A lone phenylalanine, set among leucines, methionines and tyrosines, marks a helical site on FlgN from Methylophaga. That protein is the target here, and the sequence shown may be just one domain of it. The binder is a 67-residue miniprotein with two helices joined by a loop.

Target sequence: MDELQQLKQESEQWRADHLRWLADADYWTHHTQRLVAILHKLERSLPEHSAKLDQHVGLIMQHEETINRYECGLDPNCMSSCDSYIDLEKQRAFHDKLRKLHKKMQLHHQQFSEQYKNQMANFYQQAKLLMQEIAEG

Starting binder: MTKKQIKILIKLAERLLKYAEKFAKKVDDKGFDVDSEFFREFIKFLKKFLKFLKKKLKKFEKDDDDD

The two are predicted to dock like this:
């Protein structure tokens, strides 16, 4: 009678242990998958934004080259080596276009930084939880 | 948490660290000053996280050898 009850209690304990181990495994799987998703998003968004910044810098450099050709066309020392015809109205229009593009790029960069900060905060929270749980185990 | 899951996290975090350091340097060099201190703090934390994961990976490999 006591021995049968001890065997039943031991079996119930084993079932409880198995359920706990399954729940732990499910928790760690879900938590790891969330961290992987966050890291992937952070990894992909940086090169995309960096490429947009590079494209914008390229347009600025192209405009500066156009200004240098205009200055060369006005300099008597450069006249014989400079074939550039300069249309001042086209130069103003191009400069105004670049000014508008620069304002748009500043806004895009600001929005990117805010979104990235939010994803970093999610990463901090999940990474800190992971480090605490692993340290205790 | 399994040895395989730790290896995946290390690989992803190392790639992210490389991109984050390149981007932070580019932003500083070109004068796109949008809170470079923010990225420096992120890079520091990412390095700490990587160091922690690598220590845990070594412990898993040692335990596997013993068992």
């Amino acid at each position: 009678m006591d021995e049968l009850q001890q065997l039943k209690q031991e079996s119930e304990q084993w079932r409880a242990d198995h359920l706990r181990w399954l729940a732990d495994a499910d928790y760690w799987t879900h938590h790891t998958q969330r961290l992987v998703a966050i890291l992937h998003k952070l990894e992909r968004s940086l090169p995309e934004h960096s490429a947009k910044l590079d494209q914008h810098v390229g347009l600025i450099m192209q405009h500066e080259e156009t200004i240098n050709r205009y200055e060369c066309g006005l300099d008597p020392n450069c006249m014989s080596s400079c074939d550039s015809y300069i249309d001042l109205e086209k130069q103003r229009a191009f400069h105004d276009k670049l000014r508008k593009l620069h304002k748009k790029m500043q806004l895009h960069h600001q929005q990117f930084s805010e979104q990235y900060k939010n994803q970093m905060a999610n990463f901090y929270q999940q990474a800190k939880l992971l480090m605490q749980e692993i340290a205790e185990g | 948490m399994t040895k395989k899951q730790i290896k995946i996290l290390i690989k992803l975090a190392e790639r992210l660290l490389k991109y984050a350091e390149k981007f932070a340097k580019k932003v500083d060099d070109k004068g796109f000053d949008v809170d470079s201190e923010f990225f420096r703090e992120f890079i520091k934390f990412l390095k700490k996280f990587l160091k922690f994961l690598k220590k845990k990976l070594k412990k898993f490999e040692k335990d596997d050898d013993d068992d």

Every structure described, and every gain, loss or lack of change, is an estimate from computation rather than a measurement. Each candidate is made from the best design so far, called the reference, and compared with it. Mutations are always in the binder.

At the start, the binder's first helix runs along the target from Thr32 to Asp54. Its second helix presents a row of phenylalanines to the target's Met120 through Ile134, a stretch that includes that lone phenylalanine, Phe123.

What happens with Ala20→Ile/Leu46→Tyr, one mutation in each helix?

Prediction: The pair is damaging. In the reference, Ala20 only grazes the target's Leu46, and the binder's own Leu46 makes no consistent target contact. The candidate cannot be placed on the target with confidence. The larger side chains may disturb the binder's own packing, but neither can be singled out.

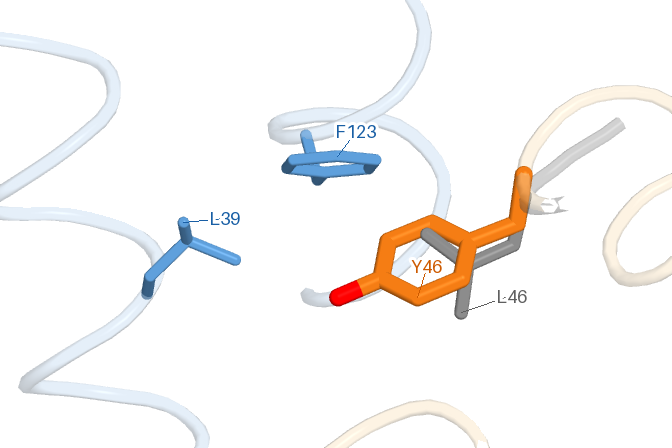
Leu46→Tyr with the target's Leu39 and Phe123; close-ups show the old side chain in gray, the new one in orange and target residues in blue. The close-ups each come from a single predicted structure, whose polar contacts are dashed; the text goes by what most predictions agree on, which may be fewer bonds.

How does Phe42→Val, in the second helix, fare?

Prediction: This mutation is damaging. Phe42 lies against the target's Phe123 and Tyr124, and with valine there the model finds no reliable binding arrangement. Valine is hydrophobic too, but it probably lacks the reach and broad face needed to meet those rings.

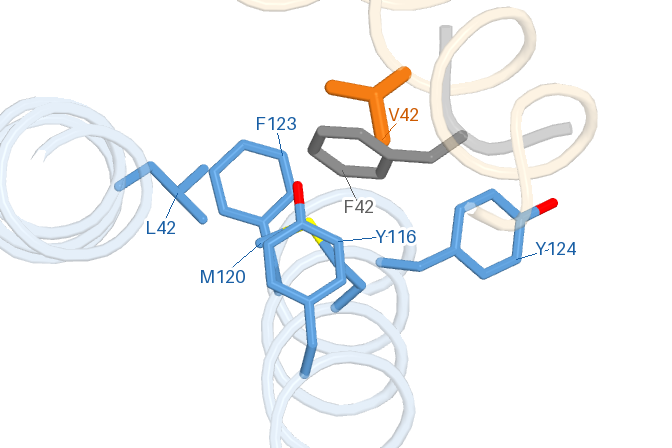
Phe42→Val with the target's Leu42, Tyr116, Met120, Phe123 and Tyr124.

What comes of Tyr19→Ala/Asp35→Glu?

Prediction: The combination is strongly advantageous and becomes the reference. In the first helix, Tyr19 covered the target's Glu43, Leu46 and Pro47, whereas alanine just brushes Leu46. In the second, Asp35 rested against the target's Lys117, while the longer glutamate hydrogen-bonds to His49 and Ser113. Removing a bulky ring may let the helices settle better, and the new hydrogen bonds may help, but the credit cannot be divided.

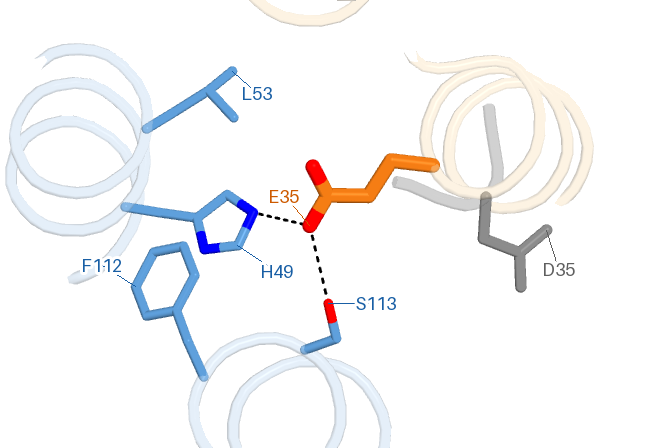
Asp35→Glu, with the old binder laid onto the new pose, beside the target's His49, Leu53, Phe112 and Ser113.

What is the effect of Phe23→His/Lys30→Leu, late in the first helix?

Prediction: These mutations are advantageous, and both are carried forward. Phe23 touched the target's Leu46, His49, Ser50 and Leu53. Histidine stays against Leu46 and Ser50, meets Tyr116, and hydrogen-bonds to both Ser50 and Tyr116. Leu30 keeps the lysine's contact with the target's Val57 and adds Leu53. A polar ring beside hydroxyl groups and a leucine beside hydrocarbon side chains are both plausible sources of the gain.

The binder also shifts. Its Ile8 meets the target's Val36 and its Ala19 settles onto Leu46 and Pro47, while its Met1 leaves Leu130 and Ile134 and its Arg15 loses a salt bridge to Glu43.

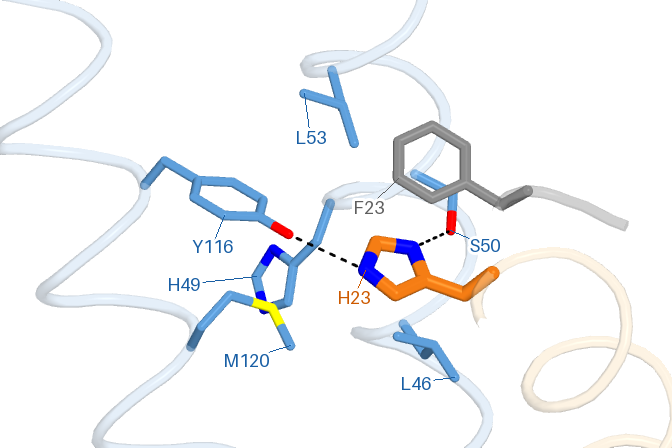
Phe23→His with the target's Leu46, His49, Ser50, Leu53, Tyr116 and Met120.

Where does Gln5→Asp/Phe39→Met lead?

Prediction: The result is damaging. Position 5, early in the first helix, touches the target's Thr32 either way. In the second helix, Phe39 spans the target's Leu46, Met120, Phe123 and Tyr124, and methionine retains only Leu46. The binder moves, recovering the Met1 contacts and the Arg15 salt bridge but drawing Ile8 and Leu9 away from the target's Val36. Loss of a ring that bridges two target helices is the likelier cause, though it is not tested alone.

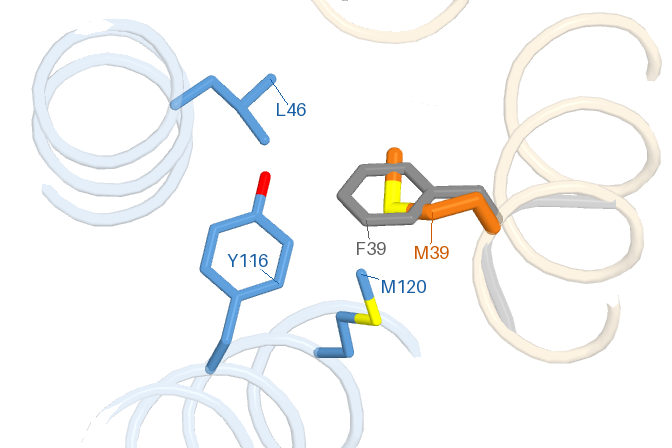
Phe39→Met, with the old binder laid onto the new pose, beside the target's Leu46, Tyr116 and Met120.

What does Phe49→Tyr do in the second helix?

Prediction: The mutation is advantageous, giving a new reference. Phe49 touched the target's Leu39 and Ile134, and tyrosine keeps only Ile134. Elsewhere, the binder's Leu16 gains the target's Phe123 and its Phe45 loses Leu130. The added hydroxyl has no evident hydrogen-bond partner on the target, so the contacts do not readily explain the improvement.

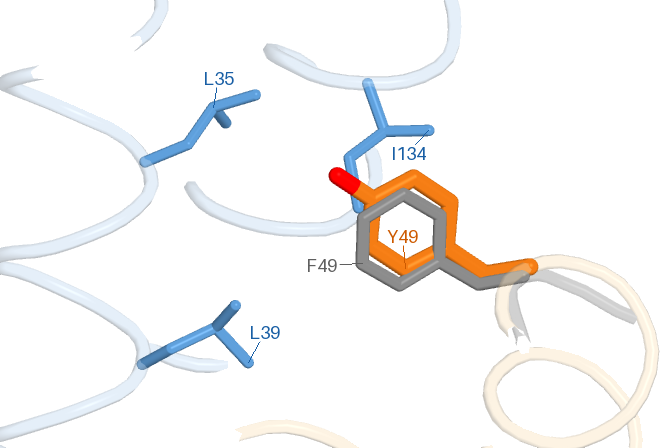
Phe49→Tyr with the target's Leu35, Leu39 and Ile134.

And Leu16→Ile, midway along the first helix?

Prediction: This swap is damaging. Leucine reaches the target's Leu42, Glu43 and Phe123, while isoleucine keeps Leu42 and Glu43 but exchanges Phe123 for Leu39. The binder's Lys26 also goes from resting against the target's Ser50 to hydrogen-bonding with it. The two isomers are equal in size, so shape probably matters: isoleucine branches next to the backbone and seems unable to reach the target's ring.

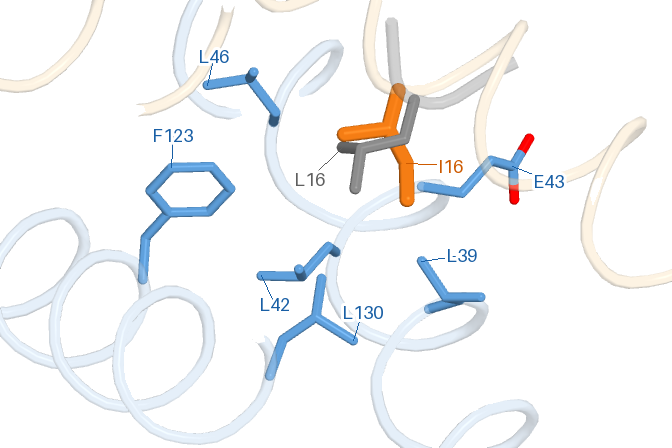
Leu16→Ile with the target's Leu39, Leu42, Glu43, Leu46, Phe123 and Leu130.

How does the charge reversal Arg15→Glu turn out?

Prediction: It is tolerated, with no clear change, so the reference stands. Both side chains lie against the target's Glu43, and glutamate brings a like charge close to it. Arginine has no salt bridge to lose in this reference, and surrounding water may soften the repulsion.

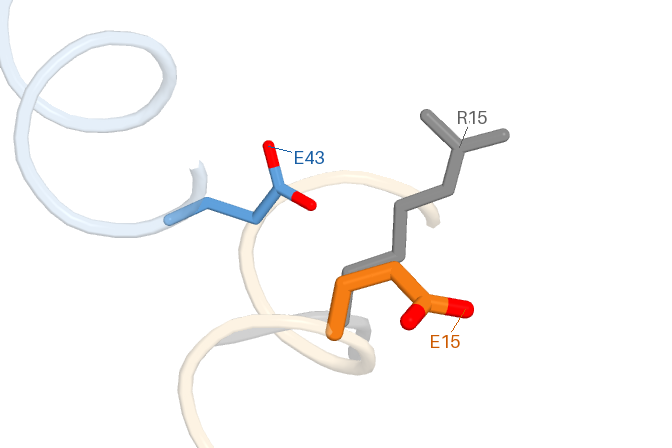
Arg15→Glu with the target's Glu43.

What follows from Ile8→Leu/Ala20→Ser, both in the first helix?

Prediction: The pair is tolerated but not retained. Leucine takes over isoleucine's contact with the target's Val36, and serine, like alanine, only skims the target's Leu46. Branching appears to matter little at position 8, and position 20 accepts a small polar residue.

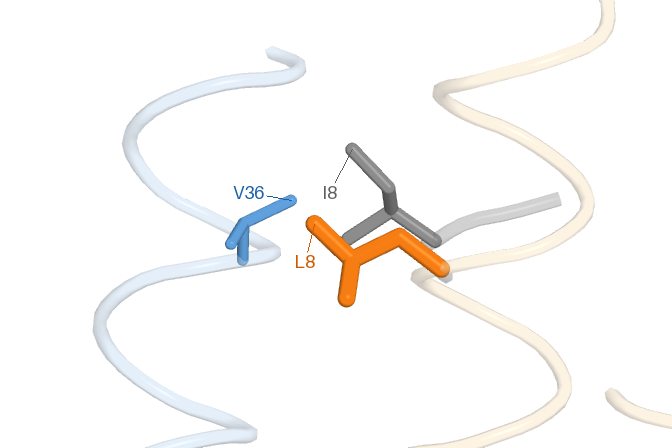
Ile8→Leu with the target's Val36.

What about Gln5→Glu/Phe32→Met, in the first helix and the loop?

Prediction: The effect is neutral, and the reference is kept. Glutamate sits against the target's Thr32 as glutamine did. Met32 reaches the target's Tyr116, where Phe32 had no lasting contact, but this brings no evident benefit. That position 5 accepts an acid here adds to the suspicion that Phe39→Met caused the earlier loss.

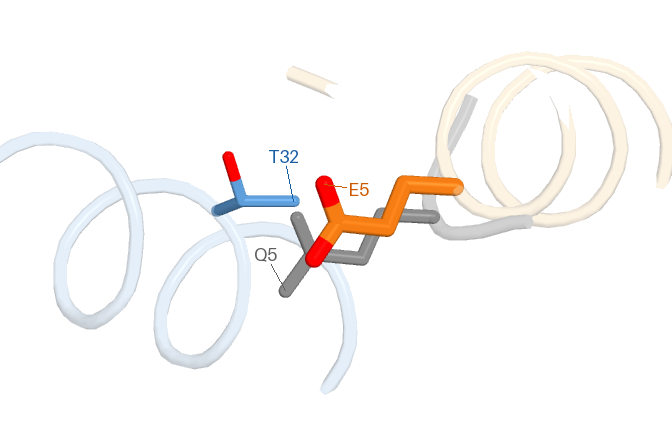
Gln5→Glu with the target's Thr32.

How is Phe32→Met/Phe60→Ile received?

Prediction: Both are tolerated together, and neither is adopted. This time Met32 only grazes the target's Tyr116. Position 60, late in the second helix, has no stable target contact with either side chain. Neither phenylalanine was holding the target in the reference, which probably explains why both can go.

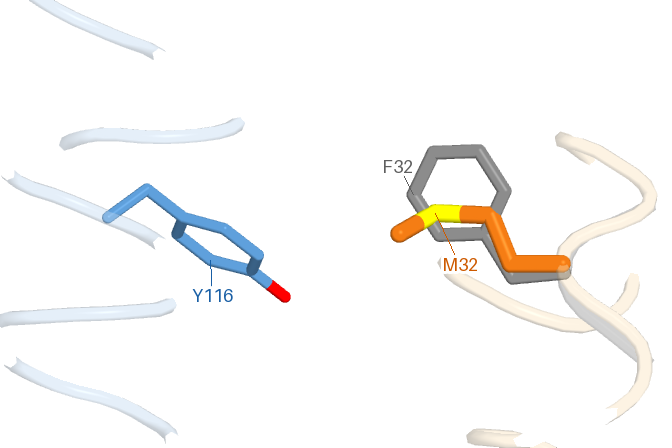
Phe32→Met with the target's Tyr116.

What results from Val27→Ala in the first helix?

Prediction: The mutation is tolerated, leaving the reference in place. Valine's faint contact with the target's Tyr116 disappears. The binder's Glu35 also stops packing against the target's Tyr124, and its Phe38 leaves Met131. These contacts seem dispensable while the rest of the interface holds.

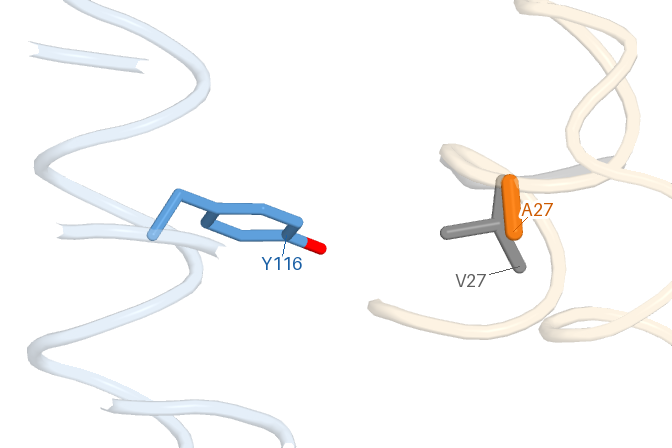
Val27→Ala with the target's Tyr116.

How does the binder respond to Ile8→Gln/Lys26→Asp?

Prediction: The outcome is neutral, and the mutations are set aside. Glutamine still lies against the target's Val36. Lys26 rested on the target's Ser50 and formed a salt bridge with Asp54, whereas aspartate puts a negative charge beside that acid. The binder's Lys22, one helical turn away, takes over the salt bridge, which may offset the loss.

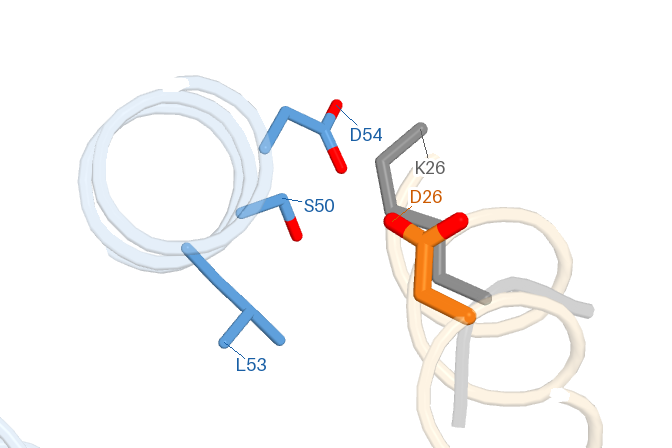
Lys26→Asp with the target's Ser50, Leu53 and Asp54.

What does Ala13→Ser, in the first helix, bring?

Prediction: It is tolerated, without displacing the reference. Either residue makes only glancing contact with the target's Leu39, so a small added hydroxyl apparently has little to disturb.

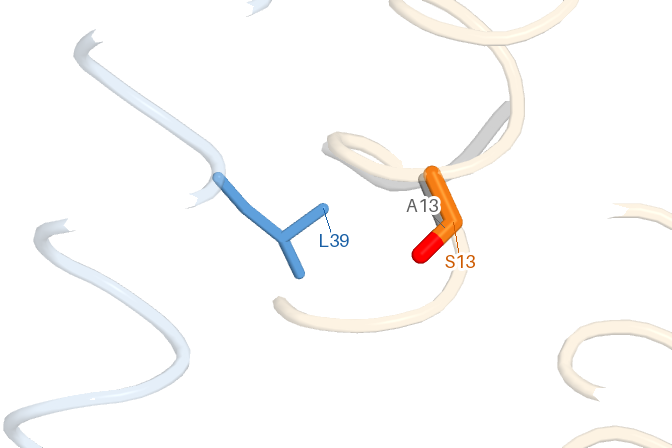
Ala13→Ser with the target's Leu39.

What is the outcome of Leu16→Ala/Ala19→Ile?

Prediction: This candidate is severely damaging. Alanine at 16 gives up the target's Leu42, Glu43 and Phe123. Isoleucine at 19 keeps Leu46 and Pro47 and adds Glu43, as the original tyrosine did. The binder's Leu12 loses the target's His40 and its Glu35 loses a hydrogen bond to Tyr124, although Arg15 regains its salt bridge and Lys26 makes new contacts. A cavity at 16 and crowding at 19 would each fit the earlier candidates, but their shares cannot be separated.

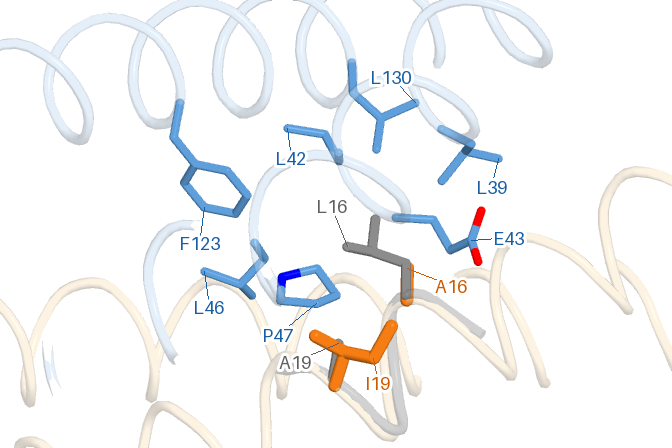
Leu16→Ala/Ala19→Ile with the target's Leu39, Leu42, Glu43, Leu46, Pro47, Phe123 and Leu130.

What happens in the second helix with Phe39→His/Phe45→Ile?

Prediction: The damage is large. Histidine hydrogen-bonds to the target's Tyr116 and keeps Met120, but loses Leu46, Phe123 and Tyr124. Phe45 lay on the target's Met131 and Ile134, while isoleucine sits on Tyr124, Ala127 and Met131. Despite some new contacts in the first helix, the binder's Ile8 and Leu12 leave the target's Val36 and its Leu16 leaves Phe123. Either mutation could contribute. As with methionine at 39, the hold on the target's aromatic cluster loosens, and a hydrogen bond seems poor compensation.

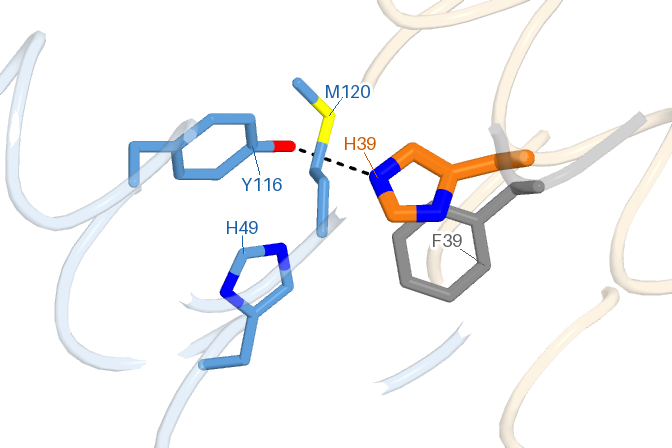
Phe39→His, with the old binder laid onto the new pose, beside the target's His49, Tyr116 and Met120.

How do Leu9→Met/Leu12→Tyr, a turn apart in the first helix, perform?

Prediction: They are tolerated, and the reference stays. Met9 adds the target's Leu39 to Leu35 and Val36. Tyr12 keeps Val36, Leu39 and His40, reaches Glu43 and hydrogen-bonds to His40. The binder's Arg15 also recovers its salt bridge, and its Phe45 regains the target's Leu130. There is evidently room for larger residues, but the extra contacts do not translate into a predicted gain.

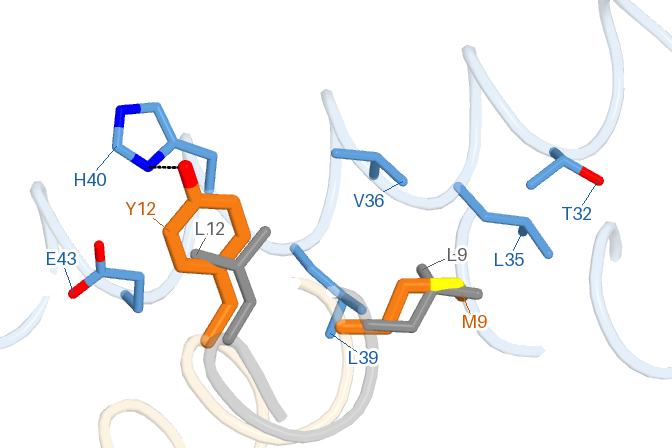
Leu9→Met/Leu12→Tyr with the target's Thr32, Leu35, Val36, Leu39, His40 and Glu43.

What comes of Val27→Thr/Glu35→Asp?

Prediction: This pair is tolerated and is not carried forward. Threonine brushes the target's Tyr116 just as valine did. Aspartate preserves glutamate's hydrogen bonds to the target's Tyr116 and Tyr124, though it no longer packs against Tyr124, and the binder's Phe38 loses Met131. Since either acid serves here, the large early gain may have owed more to Tyr19→Ala, although the surroundings have changed since then.

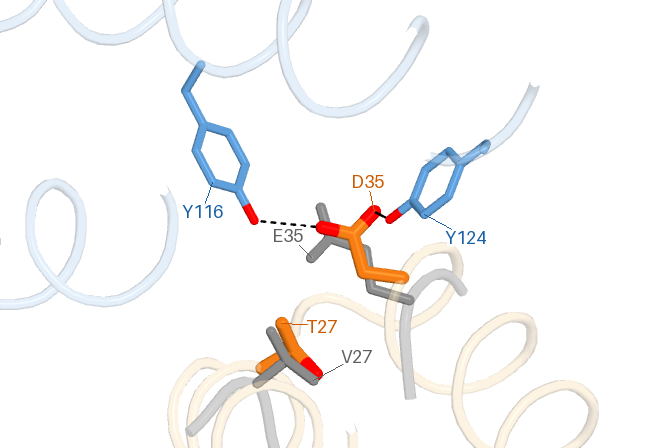
Val27→Thr/Glu35→Asp with the target's Tyr116 and Tyr124.

The best design overall carries Tyr19→Ala/Phe23→His/Lys30→Leu/Asp35→Glu/Phe49→Tyr. It is predicted to be far better than the start, and its interface is modelled with confidence.

Final binder: MTKKQIKILIKLAERLLKAAEKHAKKVDDLGFDVESEFFREFIKFLKKYLKFLKKKLKKFEKDDDDD

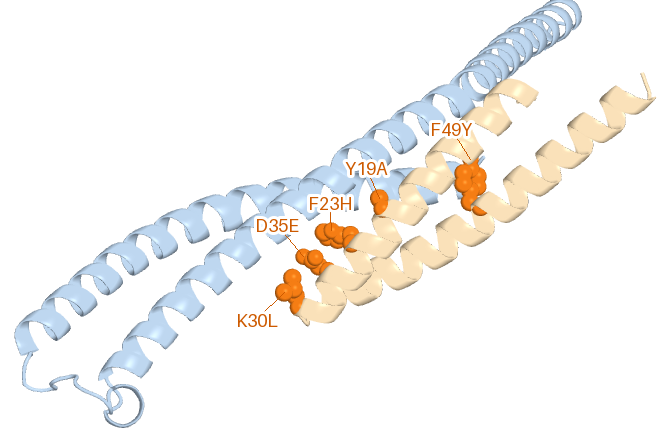
The whole final complex, with the target in pale blue, the binder in pale orange and the side chains that differ from the start as orange spheres.

What, then, does this target want from a binder?

The predictions favor a well-fitted hydrophobic centre. Leucine at binder position 16 reaches the target's Leu42 and Phe123, and phenylalanine at 39 bridges Leu46, Met120, Phe123 and Tyr124. Phe38, Phe42 and Phe45 continue the aromatic surface over the target's Ala127 to Ile134, and tyrosine is preferred to phenylalanine at 49. Along the first helix, Leu9 and Leu12 cover the area around the target's Val36 and can be larger.

Changes made in pairs further favor a small residue at 19, facing the target's Leu46 and Pro47, histidine at 23 to hydrogen-bond with Ser50, and leucine at 30 against Leu53 and Val57. Either acid suits position 35, beside the target's Tyr116 and Tyr124. Positions 5, 8, 13, 15, 26, 27, 32 and 60 all accept substitutions, and extra contacts or salt bridges alone are no guide to predicted affinity.

The predictions argue most directly against isoleucine at 16 and valine at 42. With less certainty about which mutation is responsible, they also discourage shrinking 16, replacing the phenylalanines at 39 and 45, and adding bulk at 19, 20 or 46.